Side-chain swaps in an antibody against ribonuclease P protein

The target is the ribonuclease P protein component from Acidobacteriota, possibly a single domain of it.

Target sequence: MPKSISLRKSQEFRTVYEKGKRLDGHFITVFVSPNHLDCHRLGITASRKVSLRAVDRNRLKRLIRETFRLSEIVVSSTEKRYDWVINVKRSLLKVKLADSLKDFQRLISCLAIEEESKTYQAGQEKP

Starting antibody Fv, with heavy (HC) and light (LC) chains each numbered sequentially: VH: QVQLQQSGAELVKPGASVKISCKASGYTFTDFDINWVKQRPGKGLEWIGQIDADNGETNYNGKFKGKATLTADKSSSTAYMQFSSLTSEDSAVYFCARSRRGLMKYFDYWGQGTTLTVSS VL: DIQMTQTTSSLSASLGDRVSISCRASQDVYVLLNWYQQKPDGTVKLLIHYAEHLASGVPSRFSGSGFGTDYSLTITNLEQEDIATYFCQQTLNTQTTFGAGTKLEIK

This is the structural model for those sequences.
Amino acid sequence: MPKSISLRKSQEFRTVYEKGKRLDGHFITVFVSPNHLDCHRLGITASRKVSLRAVDRNRLKRLIRETFRLSEIVVSSTEKRYDWVINVKRSLLKVKLADSLKDFQRLISCLAIEEESKTYQAGQEKP
Amino acid sequence: QVQLQQSGAELVKPGASVKISCKASGYTFTDFDINWVKQRPGKGLEWIGQIDADNGETNYNGKFKGKATLTADKSSSTAYMQFSSLTSEDSAVYFCARSRRGLMKYFDYWGQGTTLTVSS
Amino acid sequence: DIQMTQTTSSLSASLGDRVSISCRASQDVYVLLNWYQQKPDGTVKLLIHYAEHLASGVPSRFSGSGFGTDYSLTITNLEQEDIATYFCQQTLNTQTTFGAGTKLEIK
Repeated sequence: MPKSISLRKSQEFRTVYEKGKRLDGHFITVFVSPNHLDCHRLGITASRKVSLRAVDRNRLKRLIRETFRLSEIVVSSTEKRYDWVINVKRSLLKVKLADSLKDFQRLISCLAIEEESKTYQAGQEKP
Repeated sequence: QVQLQQSGAELVKPGASVKISCKASGYTFTDFDINWVKQRPGKGLEWIGQIDADNGETNYNGKFKGKATLTADKSSSTAYMQFSSLTSEDSAVYFCARSRRGLMKYFDYWGQGTTLTVSS
Repeated sequence: DIQMTQTTSSLSASLGDRVSISCRASQDVYVLLNWYQQKPDGTVKLLIHYAEHLASGVPSRFSGSGFGTDYSLTITNLEQEDIATYFCQQTLNTQTTFGAGTKLEIK
């Protein structure tokens, strides 16, 4: 992922955690905050609580980067552009790319529907 | 209650033109797109195109470019689809359907359908 | 264009049954898939969008699932009013396409 698309600063992660919406999947937790940019940005957290082994944590981070990249079309279906922080769960250790993709794309669809519902309600007029 | 009310059945000869209307009520017409869908017996559903009800911008299925013309009248909350140079292959039921603007589209409300019969 | 294939054109089942209708895309559609119900009188209604999310007012006995190229619509506790033809639709790009439909009948 190009550096201009990644979250890098601790303050950027903290902003998403504090102000963002939390979406819980089977294998990941996703935090999203509108960024008012023309692109999505991604940060990934794999804590030592998931695995003490750095090789495991690095593998999971690569899996999530691949998941995000392969989901770019669905991510782009949202109306807004977001800063994304993805926290991996221990359950991700036992699954493959297809499972990660399914979990993530389902969460994106939930976000998109929520956007559409708010816009739809705001645009409804009385009879 | 959102409603899309289409004009009645049409019986026409080959080579003729026809204009089918879709009158919207129960919502702000200019906030949504209107889509048109063709259904031939046993052939399923084909998307014809869409029109932005606010600015009149259209997007067509390439199969129907030059065949169908989509227009909208904001003052009457009515969308129109006009066909030219009709053939027997144009005999079908035609639906209008509403969708929200954006990348992802789903047609949440449909008109009742207009049967077009092209008979020589 | 993305082709949507519903290999079963007609399906017969009994009241109370559980049935599933399949839809396959010619390429990954990234859960950008909808299901519609067309009643025998011709009226069309949105059932599901984003592969699994029920439209407003749709009974919970309807559910959608799927990922990638393979999607399904499931109806549990089949009722008489479920007699209809069911269509899938991909909306990955502007050139949206539909499956040919699966007609559900109650025997």

All structures and binding effects described here are computed, and none was measured in an experiment.

What happens when LC Leu92, in CDR-L3, takes the swap L92Y?

Result: The design is predicted to bind much worse, so the starting antibody remains the current lead. The leucine rests against target Ile73, a natural pairing of two branched hydrocarbon side chains. With tyrosine, the antibody has no reliable placement on the target, so the new contacts are unknown. A long, rigid ring with a polar tip may simply fit this spot poorly.

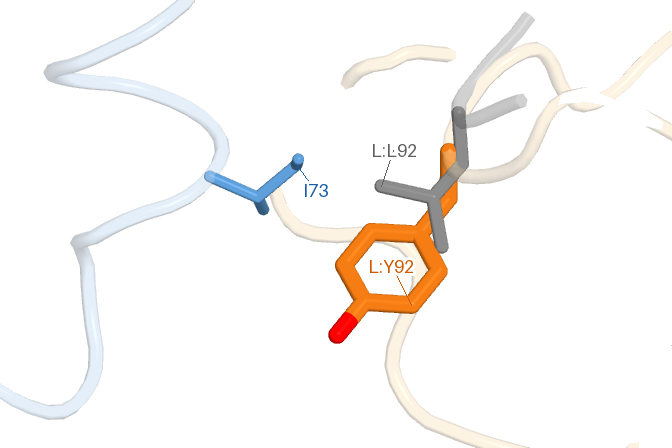
LC L92Y beside target Ile73, with the old side chain in gray, the new one in orange and target residues in blue. The close-ups each come from a single predicted structure, whose polar contacts are dashed; a bond that most other predictions lack is treated as absent in the text.

How does R100Q, in CDR-H3 of the HC, affect the complex?

Result: The modelled interaction gets weaker, and the swap is dropped. HC Arg100 lies against target Thr119, while the glutamine version yields only an uncertain arrangement of the partners. Glutamine is shorter and uncharged, so the cost could come from lost reach, or from lost positive charge near target Glu116.

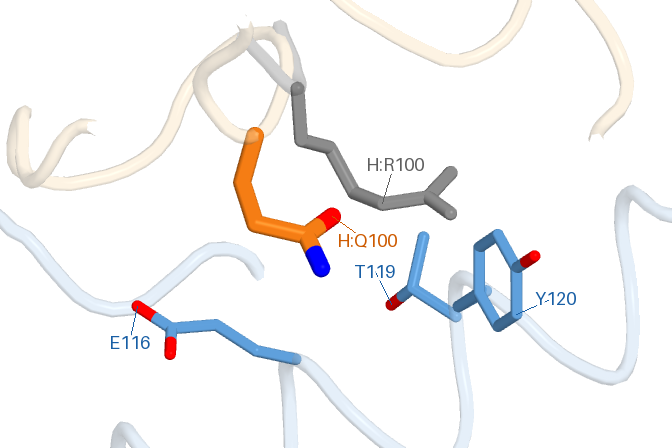
HC R100Q with target Glu116, Thr119 and Tyr120.

What does Y109F do at the end of the same HC loop?

Result: Predicted binding is about the same, and the current lead stays. HC Tyr109 only grazes target Tyr120, and phenylalanine makes no lasting contact with the target. The hydroxyl group, which is all that separates the two side chains, appears to contribute little.

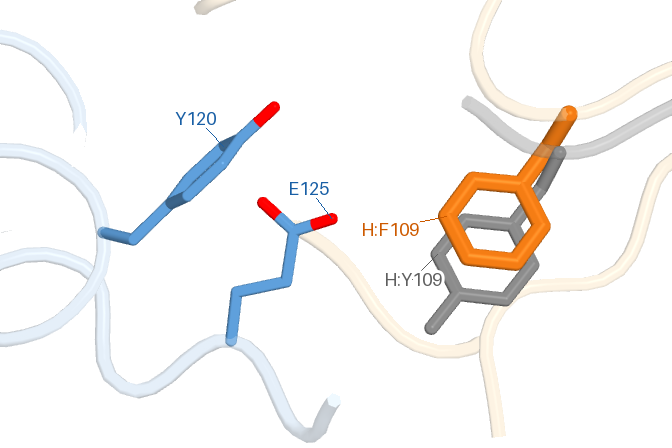
HC Y109F with target Tyr120 and Glu125.

What follows from shortening LC Glu52, in CDR-L2, with E52D?

Result: A large drop in predicted binding rules this swap out. The glutamate lies along target Arg106 and forms a salt bridge with it. Aspartate keeps the negative charge but is one carbon shorter, and the complex can no longer be modelled with confidence. Charge alone is evidently not enough, and the length needed to meet the arginine probably matters.

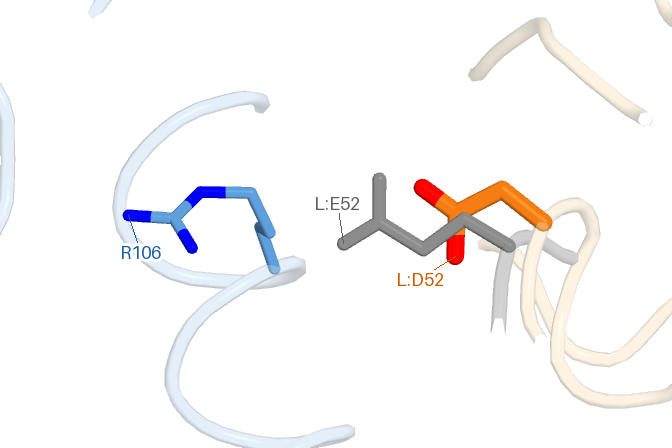
LC E52D with target Arg106.

How does HC Tyr109 respond to the larger ring of Y109W?

Result: There is no clear change in the modelled interaction, and the tyrosine is kept. Tryptophan trades the faint touch on target Tyr120 for no consistent contact at all. Elsewhere, LC Tyr50 stops packing against target Glu116, at no evident cost. Since a smaller and a larger aromatic side chain fare alike, this position seems peripheral to the interface.

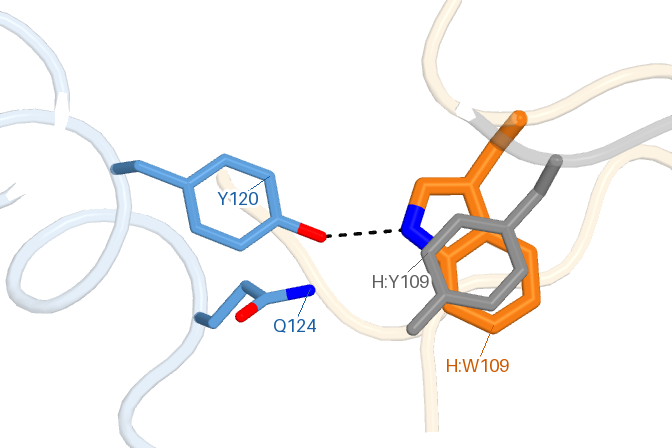
HC Y109W with target Tyr120 and Gln124.

What is the effect of H53W in CDR-L2 of the LC?

Result: This version is predicted to bind worse and is set aside. LC His53 does two jobs on a target helix, hydrogen bonding to Ser109 while nestling against Cys110 and Ile113. No dependable binding geometry emerges with tryptophan. It can also donate a hydrogen bond, but its double ring may be too bulky to do so from the same place.

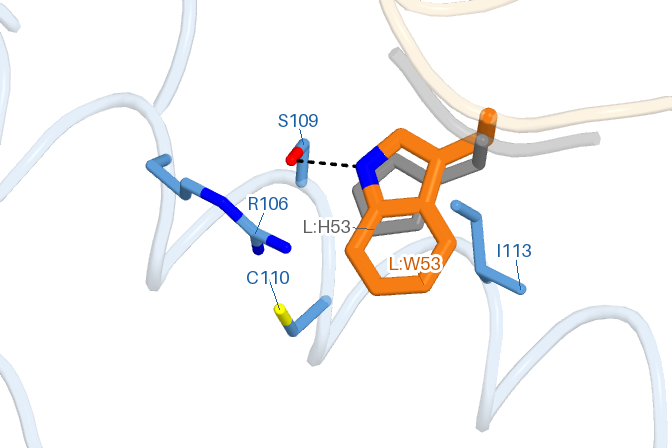
LC H53W with target Arg106, Ser109, Cys110 and Ile113.

What comes of G26P, which puts a proline into CDR-H1 of the HC?

Result: The modelled interaction is essentially unchanged, and the swap is not adopted. HC Gly26 just brushes target Gln124, and proline finds no regular partner. HC Arg98 also loses its packing against target Tyr120. Proline restricts the backbone far more than glycine does, which suggests that the interface depends little on flexibility here.

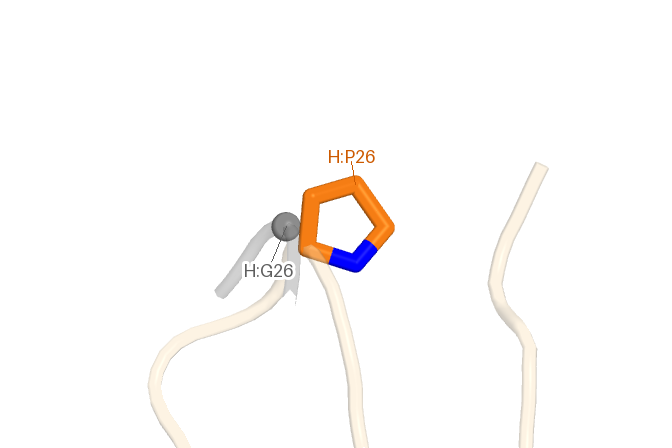
HC G26P, with no target residue near enough to be drawn.

What happens when M104G removes a side chain from CDR-H3 of the HC?

Result: The modelled interaction gets much weaker, so the methionine stays. HC Met104 makes only slight contact with target Glu116, yet with glycine the antibody's position becomes uncertain. So little contact does not explain so large a loss. The methionine may support the shape of the loop, which glycine would leave both less filled and more flexible.

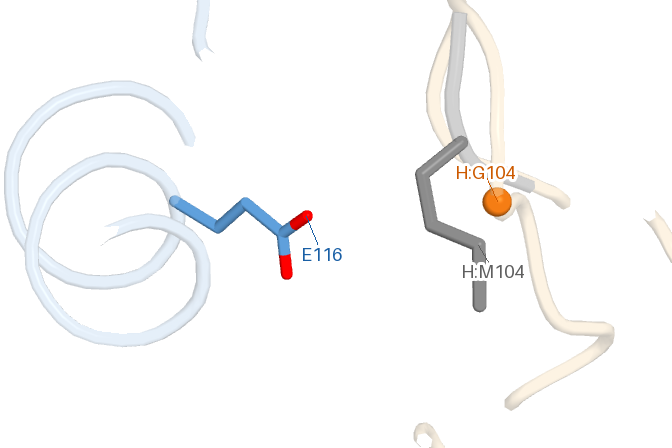
HC M104G with target Glu116.

And what about R98G, at the base of that HC loop?

Result: The antibody is predicted to bind worse, and the current lead is unchanged. HC Arg98 both hydrogen bonds to target Tyr120 and leans on it. Glycine has no side chain for either role, and its complex is too uncertain to read. Losing those contacts may be responsible, although a looser loop base could also contribute.

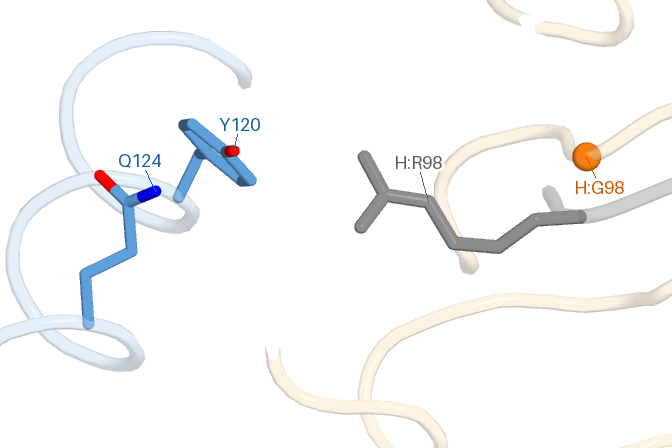
HC R98G with target Tyr120 and Gln124.

How does LC His53 fare under H53R?

Result: Predicted binding falls sharply, and the histidine is retained. Its hydrogen bond to target Ser109 and its fit against Cys110 and Ile113 give way to a complex with no trustworthy placement. Arginine is long and positively charged, which may be awkward close to target Arg106. Together with the tryptophan step, this points to a site suited to a compact polar ring.

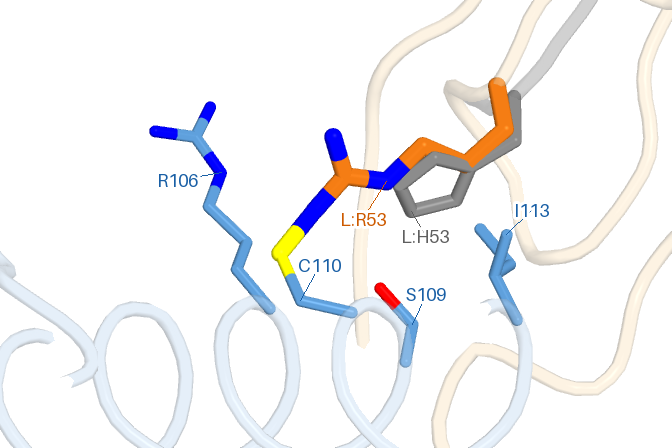
LC H53R with target Arg106, Ser109, Cys110 and Ile113.

What does V31S do in CDR-L1 of the LC?

Result: The design is predicted to bind far worse, and the swap is discarded. LC Val31 sits against target Gln105, whereas the serine version does not settle into a credible complex. Glutamine has a polar tip, but its stem offers hydrocarbon surface for packing. A small, polar serine probably covers too little of it.

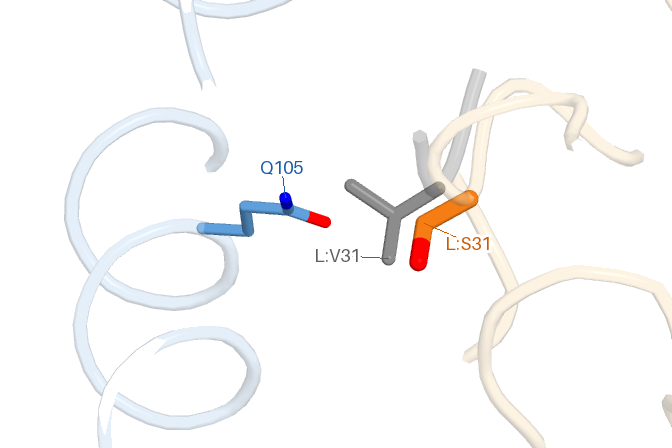
LC V31S with target Gln105.

What does V31I do at the same LC position?

Result: The modelled interaction gets stronger, and this design becomes the current lead. Isoleucine packs against target Gln105 just as valine does, so no new partner accounts for the gain. It keeps valine's branched shape and adds one carbon, which may fill the space more snugly. That reading also fits the loss seen with serine.

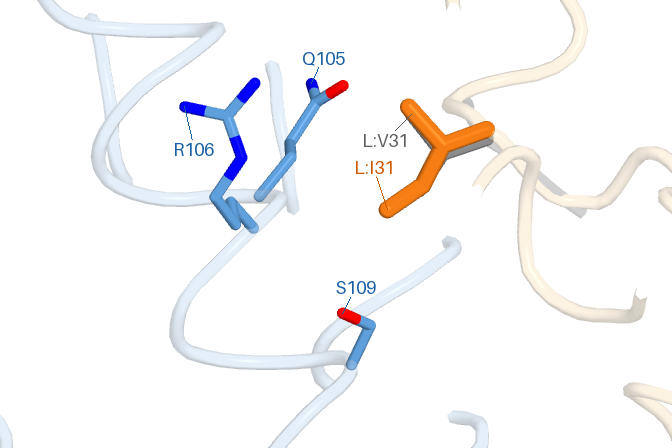
LC V31I with target Gln105, Arg106 and Ser109.

With LC Ile31 in place, what is the effect of Y106H in CDR-H3 of the HC?

Result: The new design is predicted to bind better and takes over as the current lead. HC Tyr106 hydrogen bonds to target Glu116 and packs against it, while the smaller histidine hardly reaches it. The neighboring HC Lys105 now forms a salt bridge with Glu116 and a hydrogen bond to the backbone of target Ser77, and HC Met104 loses its packing on Ser77. The benefit therefore seems indirect, with the smaller ring letting the loop shift and bring its lysine into play.

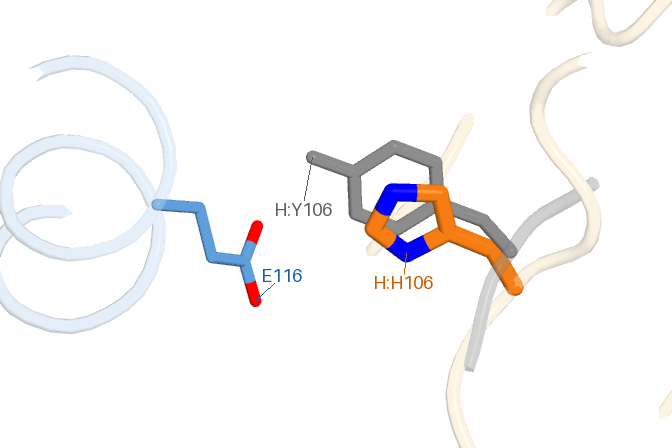
HC Y106H with target Glu116.

What happens when HC Gly26 receives an aromatic ring through G26Y?

Result: Predicted binding holds roughly level, so the swap is not carried forward. Glycine's marginal touch on target Gln124 disappears, and tyrosine establishes no stable contact in its place. A hydrogen bond appears between HC Arg100 and target Thr119 without a noticeable benefit. As with proline, the position appears too far from the target to matter much.

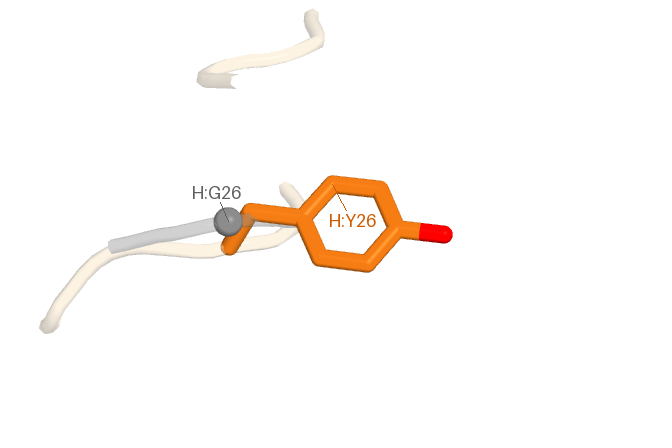
HC G26Y, with no target residue within drawing range.

How does Y30Q, in CDR-L1 of the LC, change the picture?

Result: The modelled interaction gets much stronger, and the swap joins the current lead. LC Tyr30 lies against target Ile73 and Val74. Glutamine keeps that packing, extends it to Ser71, and hydrogen bonds to the backbone of target Leu70, Ile73 and Val74. Its slim, flexible side chain ends in an amide that can both donate and accept hydrogen bonds, which probably lets it reach backbone groups that the ring cannot.

Other contacts shift as well. LC Leu32 now packs against target Ile73, HC Leu103 against target Ser76, and HC Lys105 against target Ser77. LC Glu52 loses its salt bridge with target Arg106 but still lies against it, a loss that the gains apparently outweigh.

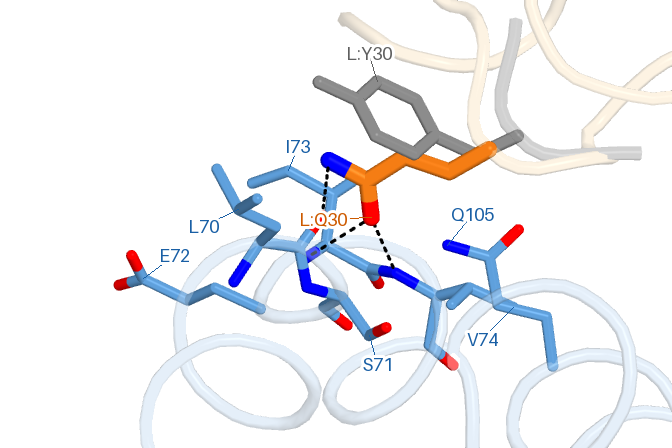
LC Y30Q with target Leu70, Ser71, Glu72, Ile73, Val74 and Gln105.

Which design comes out best overall?

It is the one carrying LC V31I, HC Y106H and LC Y30Q. It is predicted to bind far better than the starting antibody, and its interface is modelled with confidence.

Final sequence: VH: QVQLQQSGAELVKPGASVKISCKASGYTFTDFDINWVKQRPGKGLEWIGQIDADNGETNYNGKFKGKATLTADKSSSTAYMQFSSLTSEDSAVYFCARSRRGLMKHFDYWGQGTTLTVSS VL: DIQMTQTTSSLSASLGDRVSISCRASQDVQILLNWYQQKPDGTVKLLIHYAEHLASGVPSRFSGSGFGTDYSLTITNLEQEDIATYFCQQTLNTQTTFGAGTKLEIK

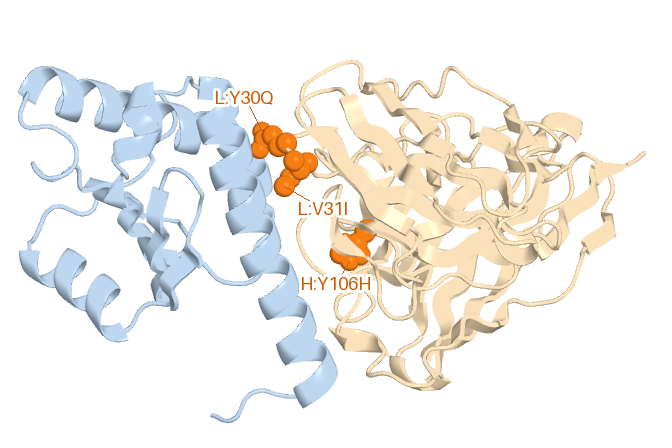
The whole final complex, with the target in pale blue, the antibody in pale orange and the side chains that differ from the start as orange spheres.

What does this target want from a binder?

Along the target helix from Leu70 to Ser77, the predictions favor a slim amide that reaches the backbone, as LC Gln30 does, surrounded by branched hydrophobic side chains. LC Leu32 and Leu92 cover target Ile73, and LC Ile31 spans target Val74 and Gln105.

On the helix that carries target Gln105, they favor a full-length glutamate at LC 52 against Arg106 and a compact histidine at LC 53 by Ser109, Cys110 and Ile113. LC His49, Tyr50 and Phe67 also line this helix, though no step tests them.

In CDR-H3, the predictions favor histidine over tyrosine at HC 106, with long basic side chains nearby. In the final model, HC Lys105 bonds to the backbone of target Ser77, and HC Arg100 forms a salt bridge with target Glu79 while resting on Glu116 and Thr119.

The predictions argue against tyrosine at LC 92, tryptophan or arginine at LC 53, serine at LC 31, aspartate at LC 52, glutamine at HC 100, and glycine at HC 98 or 104. The swaps tried at HC 26 and 109, on the fringe of the interface, make little predicted difference.